# Reviewing a nanobody against ribosomal protein uL24

A valine on a strand of large ribosomal subunit protein uL24 offers a hydrophobic foothold in a site rich in glycines and charged residues. The binder is a 123-residue nanobody, and numbering runs sequentially along each chain, not by an antibody scheme. All structures and outcomes here are computed, not measured.

Target sequence: MARNVKKGDVVAVITGDDRGKTGEVIRVFARDRKVLVQGVNRVYRHLRPSRRHPHGGRIQKEMPISISNVLPIDPKTNQPTRVGFKINEDGSKERVARKSGQSLGTVRKAKK

Starting nanobody: EVKLVESGGGLVQPGGSLRLSCAASGGSSLSNFAGWYRQTPGKQRDLVADILSPSFKRYGDSVKGRFTISRDNTKNTVYLQMNSLKPEDTAVYYCARAELGTFPITEESYPYWGQGTQVTVSS

Computed backbone of the complex, before any changes:
Amino acid sequence: MARNVKKGDVVAVITGDDRGKTGEVIRVFARDRKVLVQGVNRVYRHLRPSRRHPHGGRIQKEMPISISNVLPIDPKTNQPTRVGFKINEDGSKERVARKSGQSLGTVRKAKK
Amino acid sequence: EVKLVESGGGLVQPGGSLRLSCAASGGSSLSNFAGWYRQTPGKQRDLVADILSPSFKRYGDSVKGRFTISRDNTKNTVYLQMNSLKPEDTAVYYCARAELGTFPITEESYPYWGQGTQVTVSS
């Protein structure tokens, strides 16, 4: 899959009902190919008054969306980007925005 | 009610350093996005730096390599380390916080602002 998304990325939702929204990736479900993005795909659960919840109420919770619905945002261009990789002189590996080369974080620390 | 309190401004000689702090209180614990803007009289506010996640930081072109933004989630505080200060860095510096909405991420993405702290770089 062309998309590389990890916890802590700021992503844009590029398709679906949440298209145009942005948020930080809270969790990646690699086996299911889904992500939780803060502020995205919030579902309201309406709790009726009950013994466990005597006041009831409305609860918001982010629900997973397909990883194919998001792309990381390039901090340099402020636009969605695909991810590439760069090996630094010290052997460390970085994720980079493909078009700008802007670092998106370190994947592998420098070799010892 | 969200309150943002900036500190760390002041008078410094060219080449000097300052560390700005912005503590948030009175609302949710930590907003998702935090940043610093600056303004000189008669001009629009300019992005100095923002931090949207530990790995997502943006810097204005004039401060790249000299300023570093960081965040301490346990203290609900964002910092701006300002090194190699120049007279053109003289401005009122404002802390900004946001809950996320849409891209592109602009000044309008930040609904919460501090009162500002003066930074003056002069010999």

At the start, the binder's CDR2 loop covers that valine, target Val10. CDR1 reaches target Gln38, while CDR3 pairs its backbone with target Gly20 and Thr22. Each trial modifies the best design so far, called the parent sequence.

## Trial 1: F56K, F103V, P104S

Binder Phe56 rests on target Val10, Ile73, Asp74 and Pro75. Binder Phe103 lies against target Ala12, Ile73 and Pro80, and the adjacent Pro104 grazes target Asn78. The predicted verdict is strongly destabilizing for binding. No reliable pose emerges; removing two aromatic rings may be responsible, but the substitutions cannot be separated.

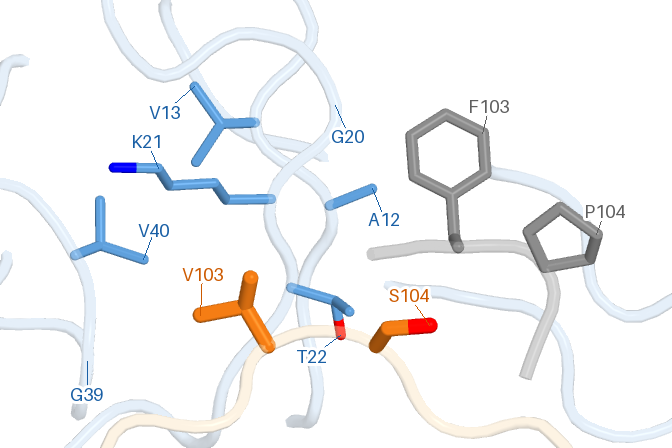
F103V and P104S overlaid on the earlier pose near target Ala12, Gly20 and Thr22, with old side chains gray, new ones orange and target residues blue. These views use one predicted model apiece and draw its polar contacts as dashes; only those that persist from model to model count as bonds in the text.

## Trial 2: G101M, F103Q, I105W

Binder Gly101 and Phe103 make backbone hydrogen bonds to target Thr22 and Gly20 respectively, while binder Ile105 contacts target Ile73 and Asn78. Relative to the parent sequence, these substitutions are predicted to disfavor complex formation sharply. The variant cannot be placed with confidence; perhaps added bulk disturbs the backbone pairing.

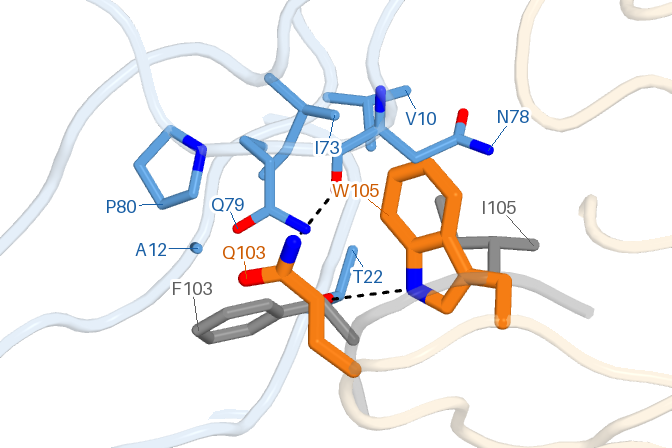
F103Q and I105W near target Ala12, Ile73, Asn78 and Pro80.

## Trial 3: N32Y, S53Q, F103Y

Binder Asn32 hydrogen-bonds to target Gln38, binder Ser53 to the backbone of target Gly8, and binder Phe103 covers target Ala12. The modelled interface is likely far worse than that of the parent sequence. Its geometry is uncertain, though the two small polar residues may occupy spaces too tight for their replacements.

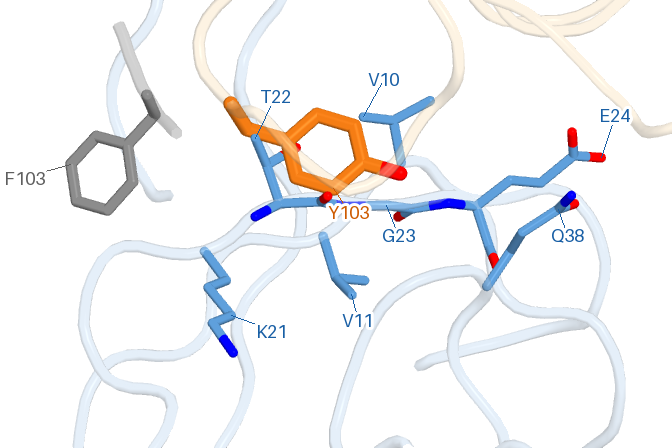
F103Y overlaid on the earlier pose, with target Val10, Thr22, Glu24 and Gln38.

## Trial 4: F103P

Binder Phe103, which touches target Ala12, Ile73 and Pro80 and bonds to the backbone of target Gly20, now changes alone. Predicted binding moves upward, and F103P enters the parent sequence.

Pro103 gives up those contacts and leans on target Thr22. Binder Arg58 gains a hydrogen bond to target Asn78 as binder Ile105 loses its own, and binder Leu100 meets target Gln38. Proline restricts the backbone and may favor a CDR3 shape that seats other residues better.

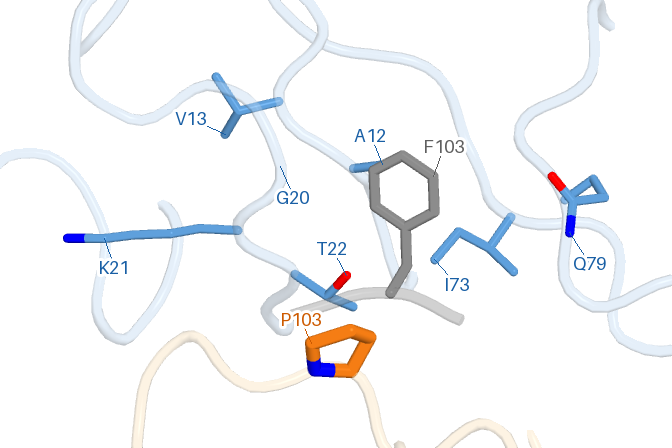
F103P near target Ala12, Gly20, Thr22 and Ile73.

## Trial 5: A34G

Binder Ala34, in CDR1, has no lasting contact with the target. The variant's computed affinity is on par with that of the parent sequence, which is kept. Gly34 makes no steady contact either, and binder Asn32 loses a hydrogen bond to target Gln38 at no evident cost.

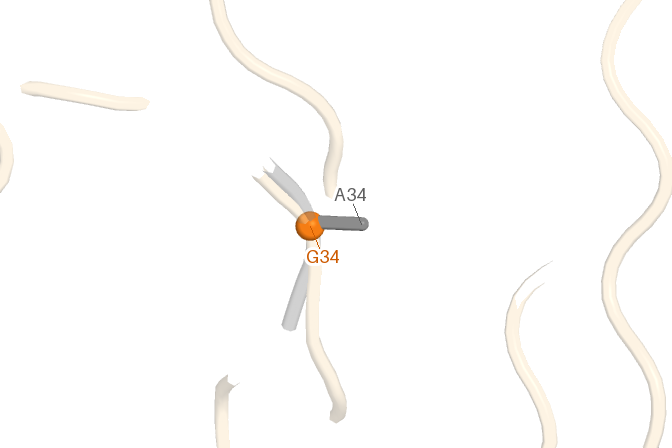
A34G, with no target residue close enough to draw.

## Trial 6: F56W, R58Q, L100Q

Binder Phe56 covers the patch around target Val10, binder Arg58 bonds to target Asn78, and binder Leu100 lies along target Gln38, Gly39 and Arg42. Per the model, these substitutions probably impair recognition severely. No dependable pose results. Tryptophan may be too large, or the glutamines poor replacements.

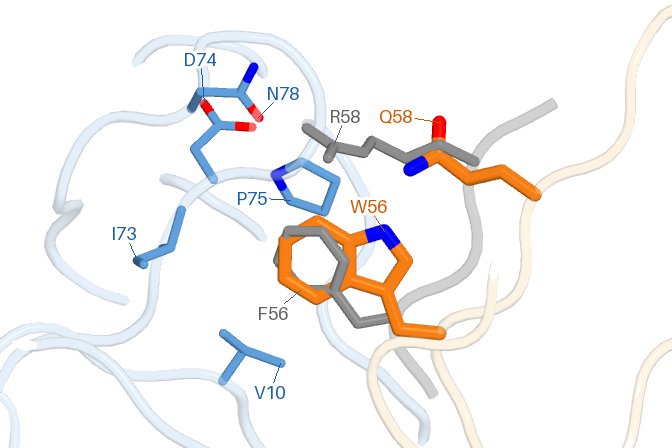
F56W and R58Q near target Val10, Ile73, Pro75 and Asn78.

## Trial 7: F56N

The ring of binder Phe56 spans target Val10, Ile73, Asp74 and Pro75. This single substitution is predicted to destabilize binding. Asn56 retains only target Pro75, and at target Thr22 a backbone hydrogen bond from binder Thr102 replaces packing by Pro103. A small polar amide probably cannot cover this largely hydrophobic patch as a phenyl ring does.

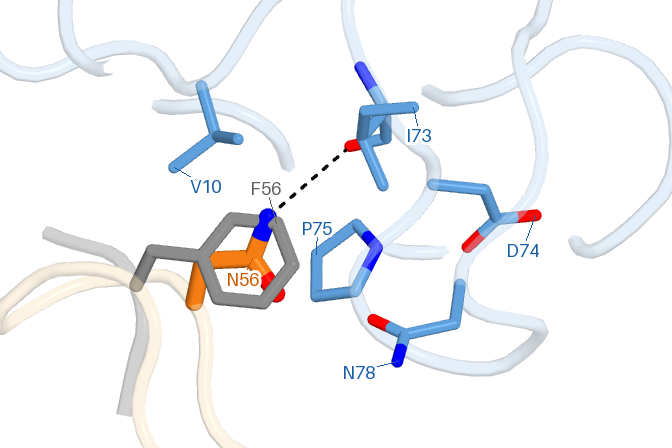
F56N near target Val10, Ile73, Asp74 and Pro75.

## Trial 8: N32Q, P54N, R58N

Binder Asn32 hydrogen-bonds to target Glu24 and Gln38, binder Pro54 brushes target Glu24, and binder Arg58 bonds to target Asn78. Against the parent sequence, the modelled changes seem to disfavor complex formation heavily. No convincing pose is found. Altered side-chain lengths could break hydrogen bonds, and losing proline could loosen CDR2.

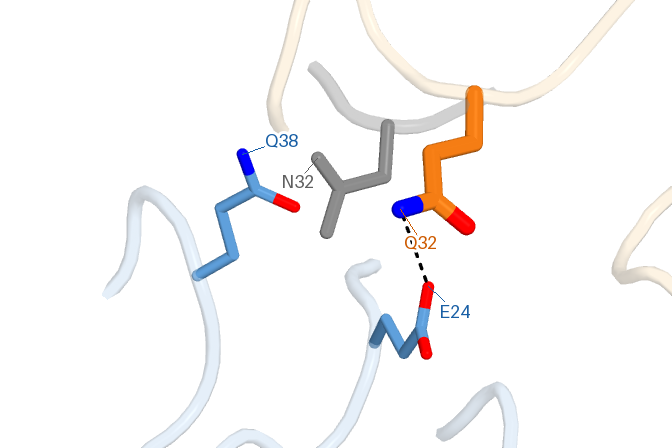
N32Q beside target Glu24 and Gln38.

## Trial 9: F33R, L100F, P103S

Binder Phe33 lies over target Val10, Thr22 and Gly23. Binder Leu100 contacts target Gln38, Gly39 and Arg42, and binder Pro103 touches target Thr22. The predicted interface is likely worse than that of the parent sequence.

Arg33 finds no stable partner, Phe100 meets target Lys21 and Gly39, and Ser103 pairs with the backbone of target Gly20. Binder Ser29, Leu30 and Thr102 gain backbone hydrogen bonds, while Arg58 loses its bond to target Asn78. Lost packing may outweigh the new bonds, although no substitution is isolated.

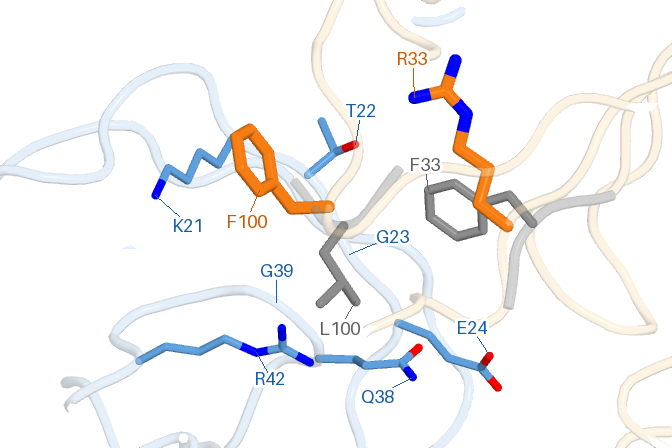
L100F and F33R near target Lys21, Thr22, Gly23 and Gly39.

## Trial 10: F33W

Only binder Phe33, in CDR1 against target Val10, Thr22 and Gly23, is replaced. Expected binding moves steeply downward, leaving no trustworthy pose. Aromatic character alone is apparently insufficient: the larger indole may not fit against the target's strands.

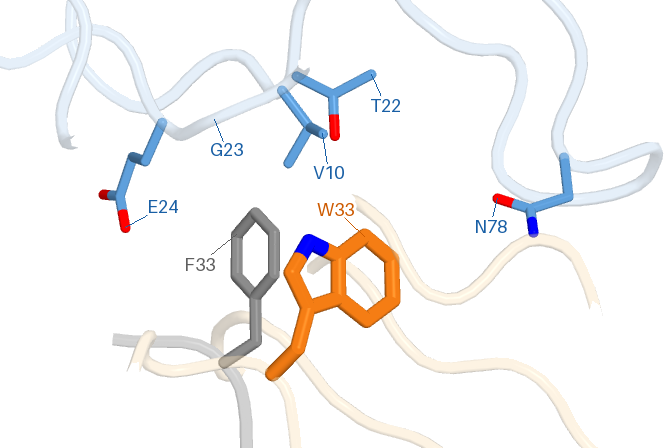
F33W near target Val10, Thr22, Gly23 and Glu24.

## Trial 11: S53Y, S55H, F56L

In the binder's CDR2, Ser53 sits against target Gly8 and Glu24, Ser55 skims target Gly8 and Leu104, and Phe56 covers target Val10 and Ile73. In silico, affinity declines greatly relative to the parent sequence. Without a reliable pose, crowding by tyrosine and reduced coverage by leucine are only possible explanations.

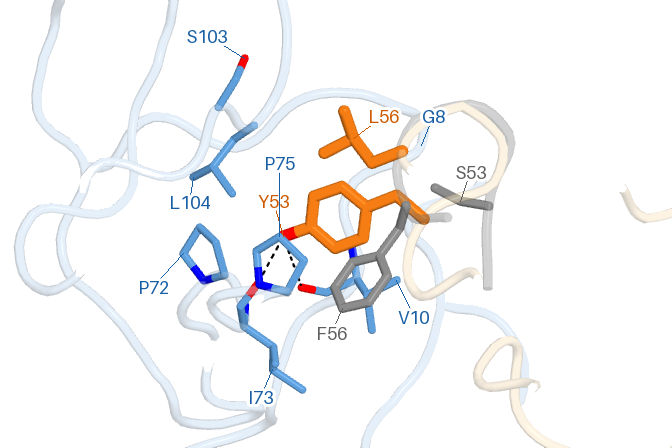
S53Y and F56L near target Gly8, Val10, Ile73 and Pro75.

## Trial 12: L30F, F33P, F56I

Binder Leu30 lightly touches target Gln38, while binder Phe33 and Phe56 share target Val10. The model suggests that this set greatly impairs recognition, and it yields no credible placement. Removing both rings from that valine is a plausible cause, as is distortion of CDR1 by proline.

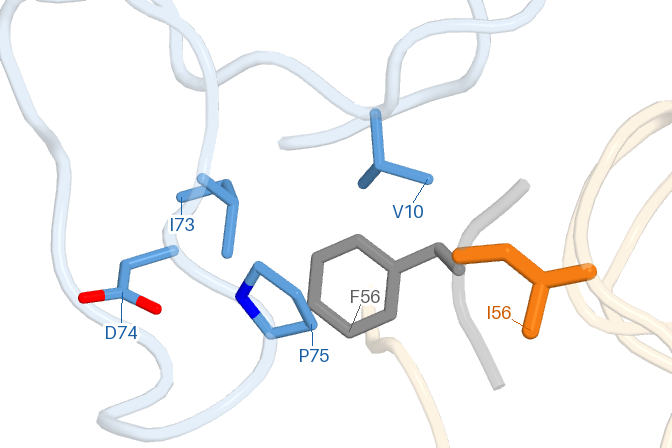
F56I near target Val10, Ile73, Asp74 and Pro75.

## Trial 13: S55D, P103Y, I105M

Binder Ser55 grazes target Gly8 and Leu104, binder Pro103 rests on target Thr22, and binder Ile105 just reaches target Asn78. The computed verdict is destabilizing for binding.

Asp55 and Met105 hold no steady contacts. Tyr103 lies against target Ala12, Gly20 and Pro80 and hydrogen-bonds to target Gly20, Thr22 and Gln79. However, binder Phe33 leaves target Val10, binder Asn32 loses its backbone bond to target Gln38, and the binder's framework Arg71 loses a salt bridge to target Glu24. Local gains in CDR3 may come at the expense of the wider fit.

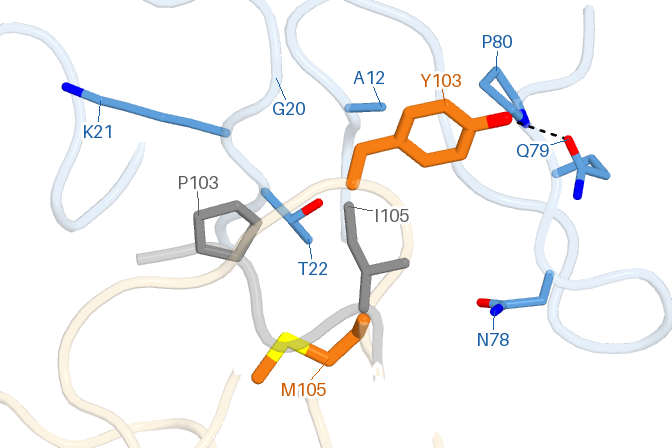
P103Y and I105M near target Ala12, Gly20, Gln79 and Pro80, with the old binder overlaid on the new pose.

## Trial 14: S55R, P104I, P111A

Binder Ser55 makes only glancing contact with target Gly8 and Leu104, and neither CDR3 proline steadily touches the target. Relative to the parent sequence, the substitutions are predicted to favor complex formation, and all three are carried forward.

Arg55 forms a salt bridge with target Asp9, bonds to the backbone of target Lys7 and lies on target Gly8, despite the like charge of target Arg95 nearby. Binder Ile104 meets target Asn78. At target Thr22, backbone bonds from binder Thr102 and Pro103 replace the Gly101 bond and Pro103 packing. Arginine's reach and charge plausibly help, but its share is not isolated.

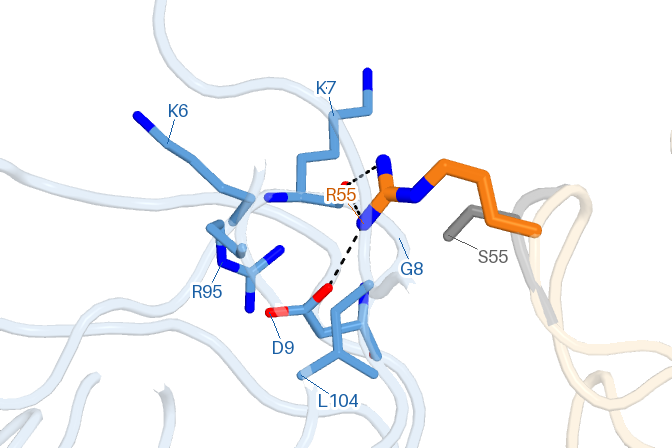
S55R near target Lys7, Gly8, Asp9 and Arg95.

## Trial 15: L30I, A34G, T106A

Binder Leu30 brushes target Gln38, binder Thr106 brushes target Asn78, and binder Ala34 has no regular partner. The modelled interface is likely better than that of the parent sequence, so all three substitutions are kept.

The new side chains add no contacts that explain this. Binder Gly101 and Pro103 regain their earlier contacts with target Thr22 as binder Thr102 lets go, and at target Asn78 a backbone bond from binder Ile104 replaces the Arg58 bond. An indirect effect on loop shape is possible.

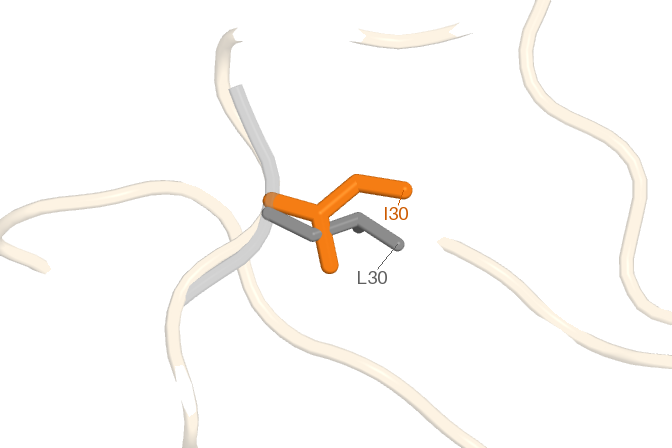
L30I, with no target residue within drawing range.

## Trial 16: R58H

Binder Arg58 now only skims target Asn78. Per the model, R58H probably leaves recognition intact, and the parent sequence stays. His58 hydrogen-bonds to target Asn78 and the backbone of target Pro75, and binder Leu52 gains contact with target Val10. Binder Ile104 loses its bond to target Asn78, so the changes may cancel.

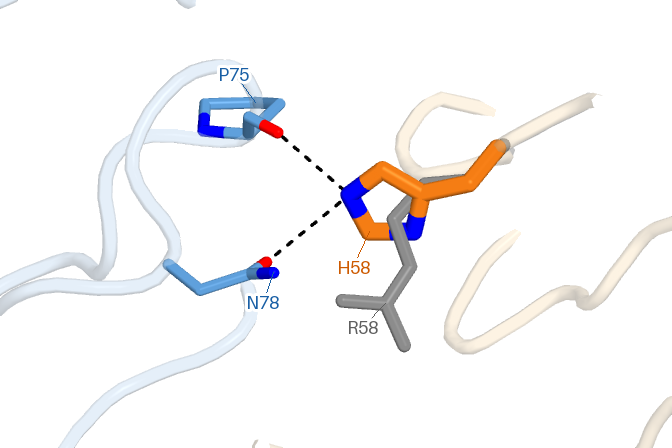
R58H beside target Pro75 and Asn78.

## The resulting design and what the target wants

The best design comes from trial 15 and carries L30I, A34G, S55R, F103P, P104I, T106A and P111A. Its predicted binding is far better than that of the starting nanobody, with moderate confidence in the interface.

Final sequence: EVKLVESGGGLVQPGGSLRLSCAASGGSSISNFGGWYRQTPGKQRDLVADILSPRFKRYGDSVKGRFTISRDNTKNTVYLQMNSLKPEDTAVYYCARAELGTPIIAEESYAYWGQGTQVTVSS

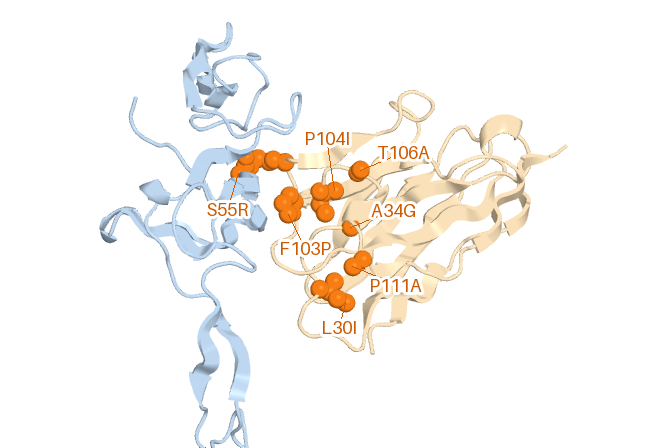
The whole final complex, with the target pale blue, the binder pale orange and side chains that differ from the start as orange spheres.

The predictions favor phenylalanine at binder positions 33 and 56, covering target Val10 and its neighbors. Tryptophan at 33 and asparagine at 56 each fare worse on their own. In CDR3, proline is preferred to phenylalanine at 103, and the best design keeps Gly101 paired with target Thr22 and aliphatic Leu100 against target Gln38.

On the weaker evidence of combined substitutions, the predictions favor small polar residues at binder positions 32 and 53, facing target Glu24, Gln38 and Gly8, and arginine at 55, reaching target Asp9. They argue against crowding the small residues, stripping the rings from the hydrophobic patch, or adding local hydrogen bonds at the cost of established packing and the salt bridge between binder Arg71 and target Glu24.